# Substitutions in a minibinder against a yippee-like protein

The binder covers a surface of the *Micromonas* yippee-like protein that is built from strands and their connecting loops. Leucines and a methionine form a nonpolar patch there, bordered by charged and aromatic side chains.

Target sequence: MPPHVGRESAANPQPLRGLERPVMSSPSASSKLTGNRIYSCSFCRNHNAYHDDIISKAFQGRHGRAFLFNDVCNITLGGKEDRLLMTGLHTVRDVFCASCSSLLGWKYDFAYEQSQKYKEGKFIVEKAMVLHEGGW

Starting binder, a helical chain of 63 residues: MLEELFKMLKRLVENDEKAMERLMGQQRDKNTRKRVRYYYEEYKKTGDEDTLRKLMYELLEFQ

Computed backbone of the complex, before any changes:
């Protein structure tokens, strides 16, 4: 059981009807999302993202289709790593579920190529690592 | 495209030793780290582009 604890830079995304956003700097490992169409961790069902925060569904991870999200929540970040991607050199950080430490995807911290700068600060979540919470 | 990636890697190998050292050192698999070091040094000695392509395929993350 991986012992990751803590919240990382993932602020709650645009909540569908939220009157409150978690802004905690030591942020809980889990903040319950209250909007519609929530993605949850496929291993522990912790809430990780809103569907409405998807920027693109046209990405590929190592384990299949991946979605680019503007923001995610209830995650922890690994250390910075350089990776050579099909689109050039990037600096990324692995994204783990804050509750169970399952690897969900990665965050783009830096893109060497100017054409790829739109990814900076955004998150990849692999489709296989999350569920439609509530079956939607 | 692989050809554009090859050109990018070539520029990186030729111009940014620090970036290459980080990229090679961050490979998680020990055998991969040995192979990428070998191909990197061999390319720098010989300019053999087939060696550089081997380096590219070892480093490439499909994402």
């Amino acid at each position: 059981m991986p012992p990751h604890v803590g919240r990382e830079s993932a602020a709650n995304p645009q909540p569908l009807r939220g009157l409150e956003r978690p802004v905690m700097s030591s942020p809980s490992a889990s903040s319950k999302l209250t909007g519609n169409r929530i993605y949850s961790c496929s291993f522990c069902r912790n809430h990780n993202a809103y569907h409405d925060d998807i920027i693109s569904k046209a990405f590929q991870g190592r384990h299949g289709r991946a979605f680019l999200f503007n923001d995610v929540c209830n995650i922890t970040l690994g250390g910075k790593e350089d990776r050579l991607l099909m689109t050039g050199l990037h600096t990324v950080r692995d994204v783990f579920c804050a509750s169970c430490s399952s690897l969900l995807g990665w965050k783009y911290d830096f893109a060497y190529e100017q054409s790829q700068k739109y990814k900076e600060g955004k998150f990849i979540v692999e489709k296989a690592m999350v569920l439609h919470e509530g079956g939607w | 495209m692989l050809e554009e990636l090859f050109k990018m890697l070539k520029r990186l190998v030729e111009n940014d030793e620090k970036a290459m050292e980080r990229l090679m050192g961050q490979q998680r698999d020990k055998n991969t780290r040995k192979r990428v070091r070998y191909y990197y040094e061999e390319y720098k000695k010989t300019g053999d582009e087939d060696t550089l392509r081997k380096l590219m395929y070892e480093l490439l993350e499909f994402q």

All structures and changes in binding described here are a computer model's predictions, not measurements. Each variant is made from, and compared with, the best design so far, called the current lead.

## Leu60→Phe

The binder's Leu60, in its C-terminal loop, rests against the target's Leu85 and Met86. With phenylalanine here, predicted affinity is essentially unchanged, and the starting design remains the lead. The ring meets the same residues, so its extra bulk seems to add little.

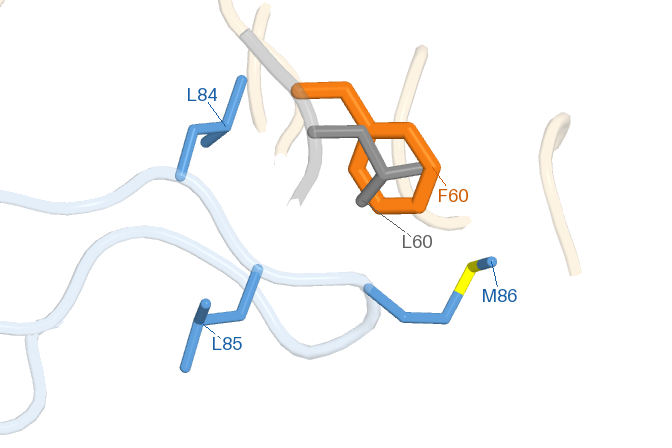
Leu60→Phe beside target Leu84, Leu85 and Met86, with the old side chain gray, the new one orange and target residues blue, as in all close-ups. In every panel, a dashed line is a polar contact in that particular model; the text follows the consensus of the predictions, so the two can differ.

## Gln26→Ser and Glu61→Gln

Gln26, in the binder's second helix, touches the target's Glu81 and Asp82 and hydrogen-bonds to the Asp82 backbone. Binder Glu61 lies against target Arg83 and shares a backbone hydrogen bond with Leu84.

Predicted affinity rises sharply, and both substitutions are carried forward. Ser26 keeps the Asp82 bond but leaves Glu81, while Gln61 retains its predecessor's contacts. Removing a negative charge near an acidic stretch may help, but the contacts explain little, and neither change can be credited separately.

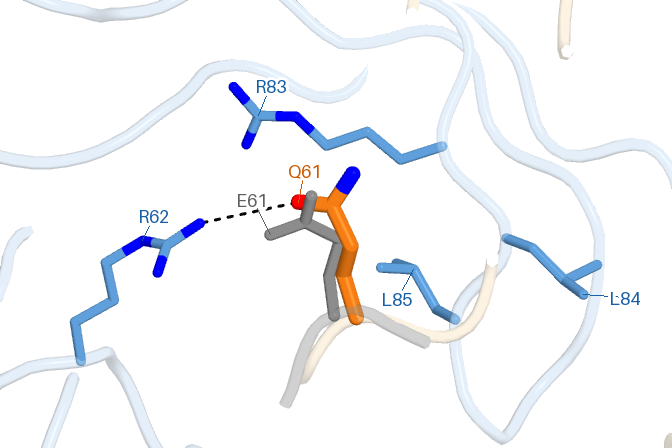
Glu61→Gln with target Arg62, Arg83, Leu84 and Leu85.

## Leu23→Ile

From the second helix, Leu23 nestles among the target's Asp82, Arg83, Leu84 and Leu89. Isoleucine is expected to hurt badly, and the lead stands. The model can no longer place the binder reliably. Isoleucine branches closer to the backbone than leucine does, which may spoil the fit.

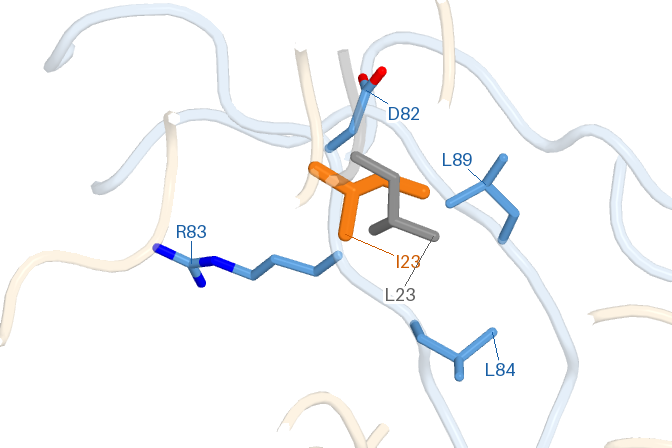
Leu23→Ile with target Asp82, Arg83, Leu84 and Leu89.

## Gln63→Asp

The binder's last residue, Gln63, only brushes a target site that includes Phe59, Leu85, Tyr108 and Lys119. The aspartate variant is more likely to bind, by the model, and becomes the current lead.

Asp63 settles against Phe59, Leu85 and Tyr108, hydrogen-bonds to Tyr108, pairs backbones with Gln60 and forms a salt bridge with Lys119. A short acidic side chain appears to anchor the tail, outweighing the binder's lost contacts with target Tyr112.

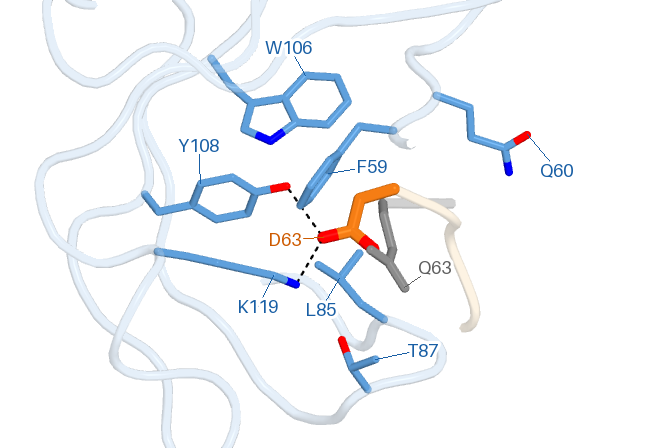
Gln63→Asp with target Phe59, Gln60, Leu85, Tyr108 and Lys119.

## Leu12→Gln and Asp63→Asn

Leu12, in the first helix, grazes target Leu89, while Asp63 bonds to Tyr108 and Lys119. Predicted affinity falls, so neither substitution is kept. Gln12 makes firmer contact with Leu89, but Asn63 shifts to Gln60 and Trp106 and loses both side-chain bonds. The missing charge is a plausible cause, though Gln12 may contribute.

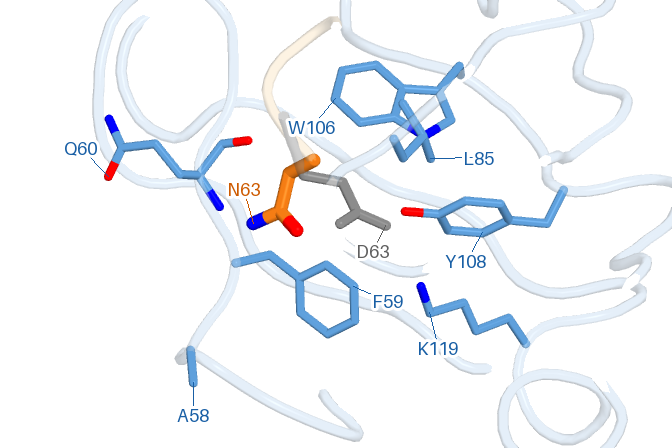
Asp63→Asn with target Gln60, Trp106, Tyr108 and Lys119.

## Leu5→Met and Phe62→Trp

Leu5, in the first helix, covers the target's Leu84 and Met86, and Phe62, in the tail, touches its Gln60 and Met86. This variant is much less likely to bind, by the model, and is set aside. Both larger side chains keep the same partners, so the contacts do not show which is responsible.

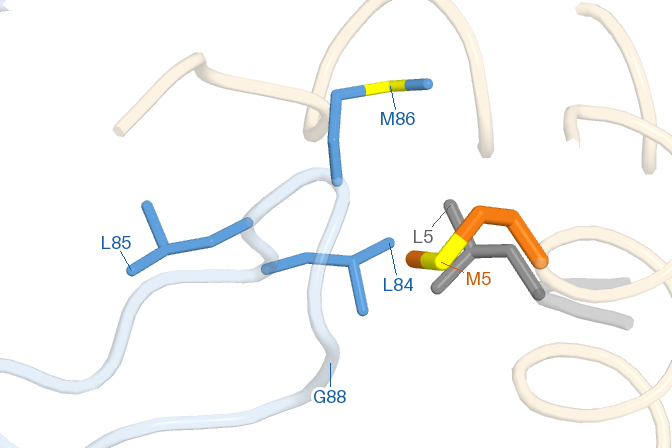
Leu5→Met with target Leu84, Leu85, Met86 and Gly88.

## Asp63→Ser

Serine alone replaces the aspartate that links the tail to target Tyr108 and Lys119. The change is expected to hurt, and Asp63 stays. Ser63 merely skims the site, without the hydrogen bonds or salt bridge. A small, neutral hydroxyl apparently cannot do the carboxylate's work.

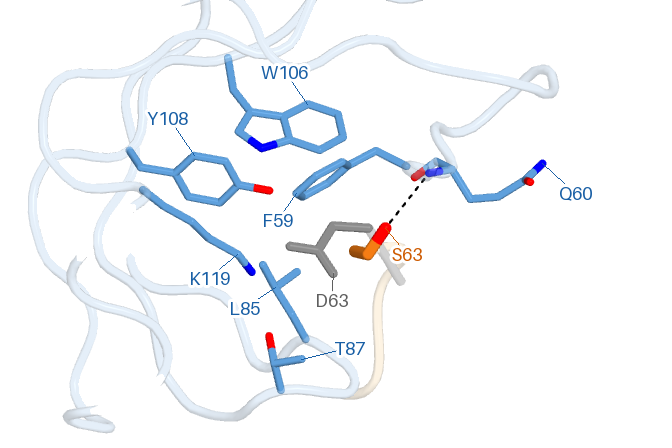
Asp63→Ser with target Gln60, Leu85, Tyr108 and Lys119.

## Leu9→Ile and Asp63→Asn

Leu9, in the first helix, leans on target Leu84, and Asp63 holds its site beside Tyr108 and Lys119. Predicted affinity drops steeply, leaving the lead unchanged. Ile9 hardly reaches Leu84, and Asn63 contacts only target Gly61. Either loosened contact could contribute.

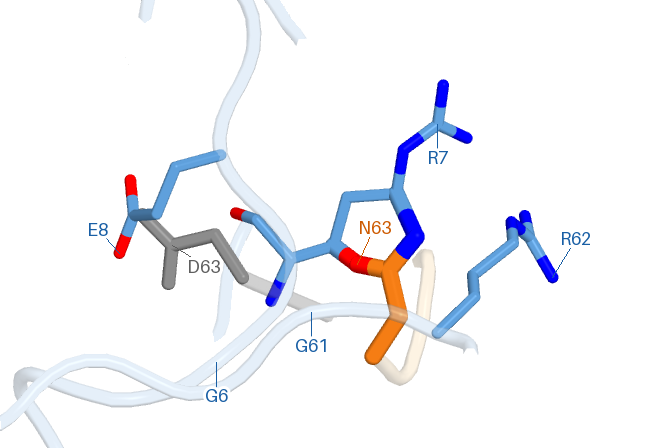
Asp63→Asn, with the old binder laid onto the new pose, beside target Gly6, Arg7, Glu8, Gly61 and Arg62.

## Leu5→Lys

Leu5 presents a nonpolar side chain to the target's Leu84 and Met86. Lysine is expected to hurt considerably and is not adopted. It hydrogen-bonds to the Met86 backbone and lies along Met86, Thr87 and Gly88, but abandons Leu84. That loss, or a positive charge against an uncharged patch, probably costs more than the bond returns.

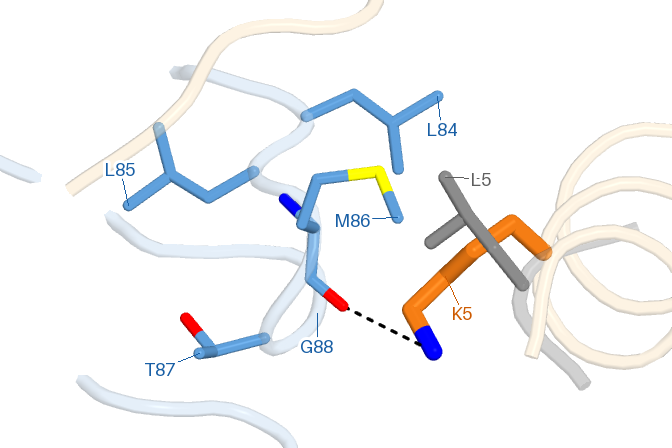
Leu5→Lys with target Leu84, Met86, Thr87 and Gly88.

## Leu5→Asn and Ala19→Met

Leu5 sits on target Leu84 and Met86, while Ala19, in the second helix, scarcely reaches Asp82. Predicted affinity rises, and this pair enters the current lead.

Asn5 stays against Leu84 and hydrogen-bonds to the backbone of Leu85 and Met86. Met19 extends to Asp82 and Leu89. A compact, neutral amide may satisfy the target's exposed backbone while methionine adds nonpolar contact, but their shares cannot be separated.

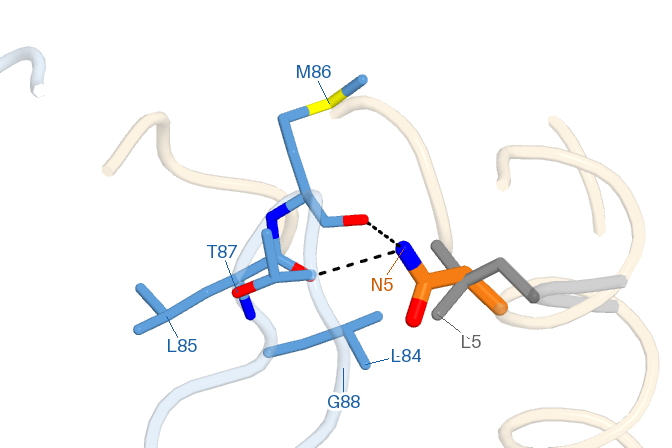
Leu5→Asn with target Leu84, Leu85 and Met86.

## Met8→Leu

Met8, in the first helix, now has only a glancing contact with target Glu113. Leucine makes no appreciable difference to predicted affinity, so Met8 remains. Leu8 comes just within reach of Leu84 and Leu89, suggesting that this position is peripheral.

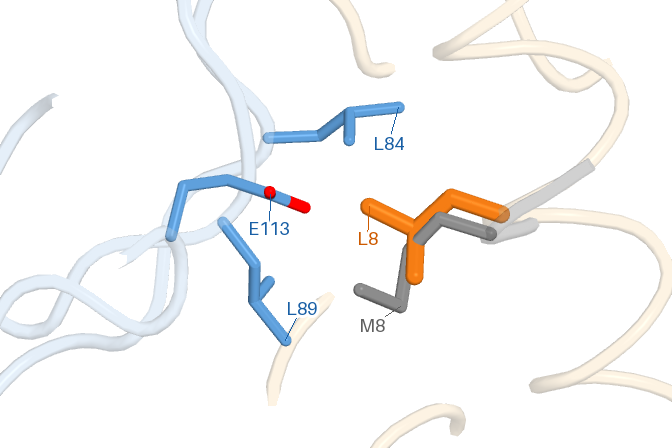
Met8→Leu with target Leu84, Leu89 and Glu113.

## Arg22→Asn and Asp63→Val

Arg22, in the second helix, forms a salt bridge with target Asp82. Asp63 forms one with Lys119 and, in the current lead, hydrogen-bonds to Thr87 as well as Tyr108.

By the model, binding becomes far less likely, and the variant is dropped. Asn22 still hydrogen-bonds to Asp82, while Val63 simply rests against Phe59 and Gln60. Both charge pairs are gone, which probably explains the loss.

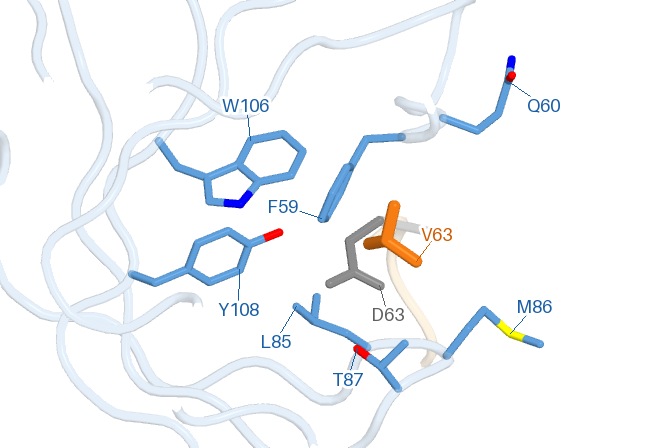
Asp63→Val with target Phe59, Gln60, Thr87 and Tyr108.

## Phe62→Tyr and Asp63→Glu

In the binder's tail, Phe62 touches target Met86 and Asp63 bonds to Thr87, Tyr108 and Lys119. These substitutions are expected to hurt greatly, and neither is retained.

Tyr62 makes only faint contacts. Glu63 keeps the Gln60 backbone bond and the Leu85 contact but loses the side-chain bonds, despite its charge. Length may therefore matter too, although the tyrosine could also be displacing the tail.

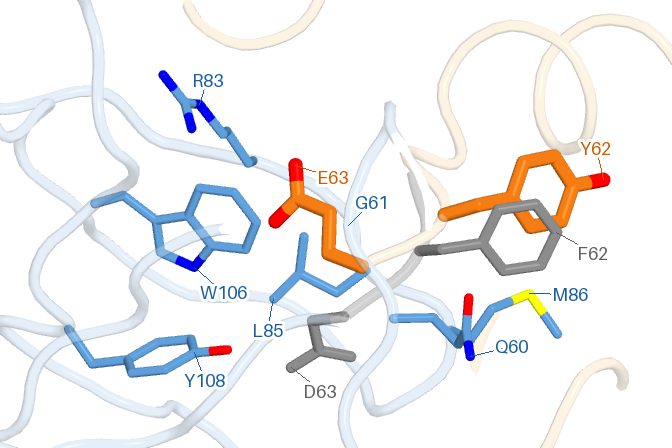
Phe62→Tyr and Asp63→Glu with target Gln60, Leu85, Met86 and Tyr108.

## Arg28→His and Met56→Ile

The binder's loop residue Arg28 forms salt bridges with target Glu81 and Asp94, though it lies near the like charges of Arg62 and Arg83. Met56, in the fourth helix, grazes target Leu84.

Predicted affinity declines, and the lead holds. His28 offers just a hydrogen bond to Glu81. Ile56 sits closer against Leu84, but binder Leu59 loses its contact there. The salt bridges may be worth more than relief from the nearby repulsion.

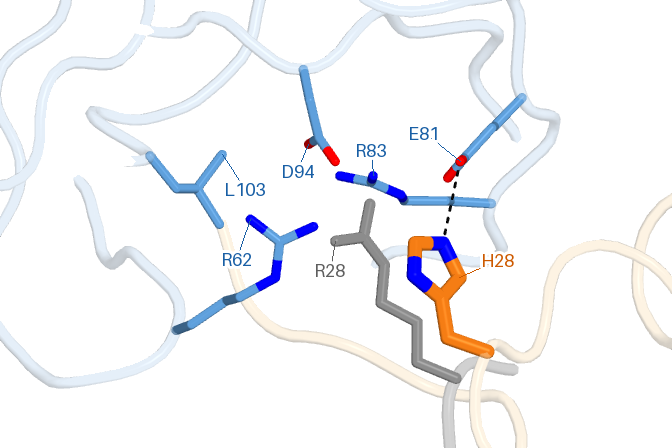
Arg28→His with target Arg62, Glu81, Arg83 and Asp94.

## Leu23→Ile and Asp63→Gln

Leu23 contacts target Asp82, Arg83 and Leu89, and Asp63 ties the tail to Thr87, Tyr108 and Lys119. The model rates this variant much less likely to bind, so it goes no further.

Ile23 loses Arg83. Gln63 touches Phe59 and hydrogen-bonds to Tyr108 through its backbone, without a salt bridge. Each residue has already compared poorly with the one it replaces, so both probably contribute.

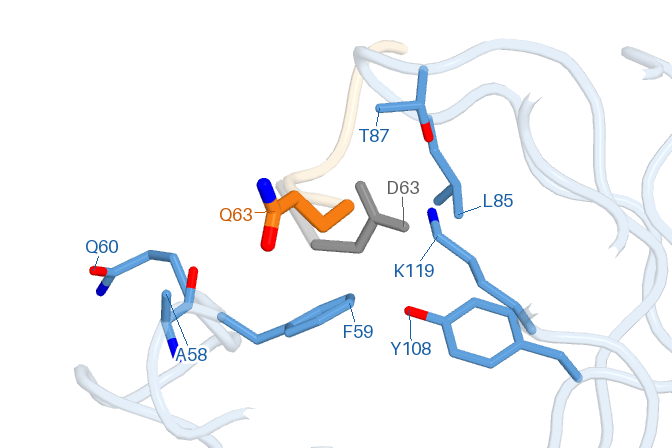
Asp63→Gln with target Phe59, Thr87, Tyr108 and Lys119.

## Arg28→Val and Asp63→Thr

Arg28 pairs with target Glu81 and Asp94, and Asp63 with Lys119. A large fall in predicted affinity follows, and both charged residues stay. Val28 has no lasting contact with the target. Thr63 hydrogen-bonds to Gln60 and Tyr108, but neutral bonds seem unable to make up for the missing salt bridges.

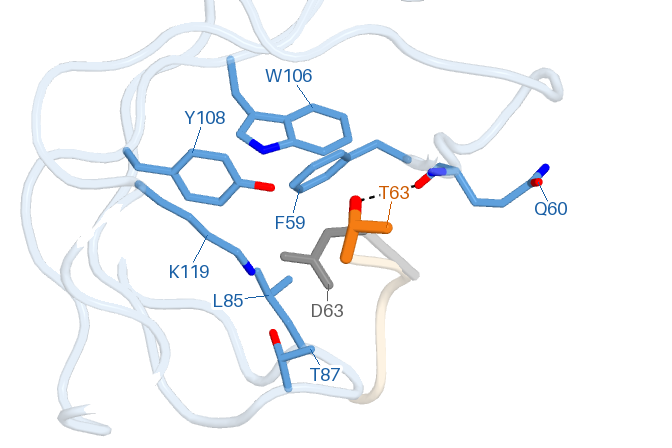
Asp63→Thr with target Phe59, Gln60, Tyr108 and Lys119.

## Arg22→Ile

Isoleucine alone replaces Arg22, the salt-bridge partner of target Asp82. This is expected to hurt severely, and the lead keeps its arginine. Ile22 touches Asp82 but cannot balance its charge, and binder Ser26 loses its bond to the Asp82 backbone. The arginine likely steadies this part of the helix against the target.

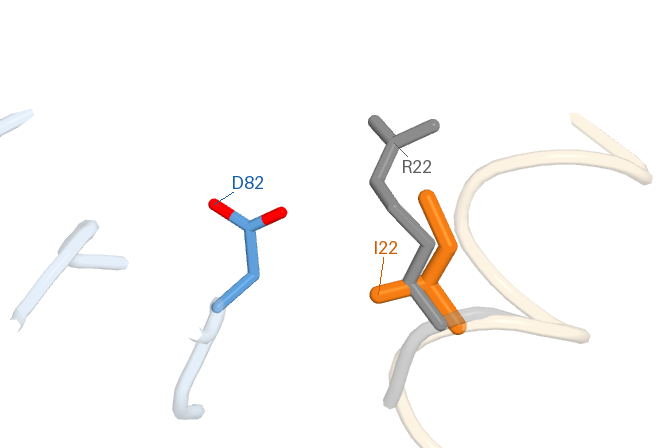
Arg22→Ile with target Asp82.

## The final design

The best design carries Leu5→Asn, Ala19→Met, Gln26→Ser, Glu61→Gln and Gln63→Asp. Its predicted affinity is far above that of the starting binder, and the model is confident of its interface.

Final sequence: MLEENFKMLKRLVENDEKMMERLMGSQRDKNTRKRVRYYYEEYKKTGDEDTLRKLMYELLQFD

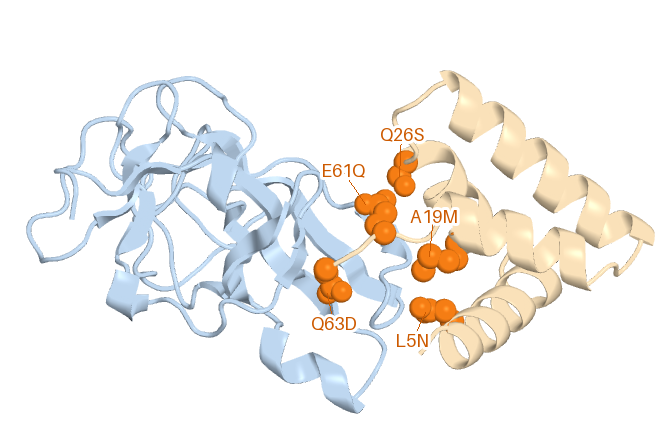
The final complex, with the target pale blue, the binder pale orange and side chains that differ from the start as orange spheres.

## What this target wants from a binder

The predictions favor nonpolar cover over the target's Leu84, Met86 and Leu89, supplied by binder Leu2, Met19, Leu23, Leu59, Leu60 and Phe62. They also favor hydrogen bonds to the target backbone from Asp82 to Met86, made by binder Asn5, Ser26 and the main chain of Gln61. Met19, Asn5, Ser26 and Gln61 arrived in pairs, so their individual value is uncertain.

Around this center, the model prefers matched charges: arginine at binder position 22 for target Asp82, arginine at 28 for Glu81 and Asp94, and aspartate at 63, short and acidic, for Thr87, Tyr108 and Lys119. Single substitutions support positions 22 and 63, while the evidence for 28 comes only from paired changes.

The predictions argue against removing these charges, placing isoleucine at 23 or putting lysine at 5. Glutamate at 63 and larger rings at 62 also fare badly, though only in combinations. Phenylalanine at 60 and leucine at 8 are tolerated, with no predicted gain.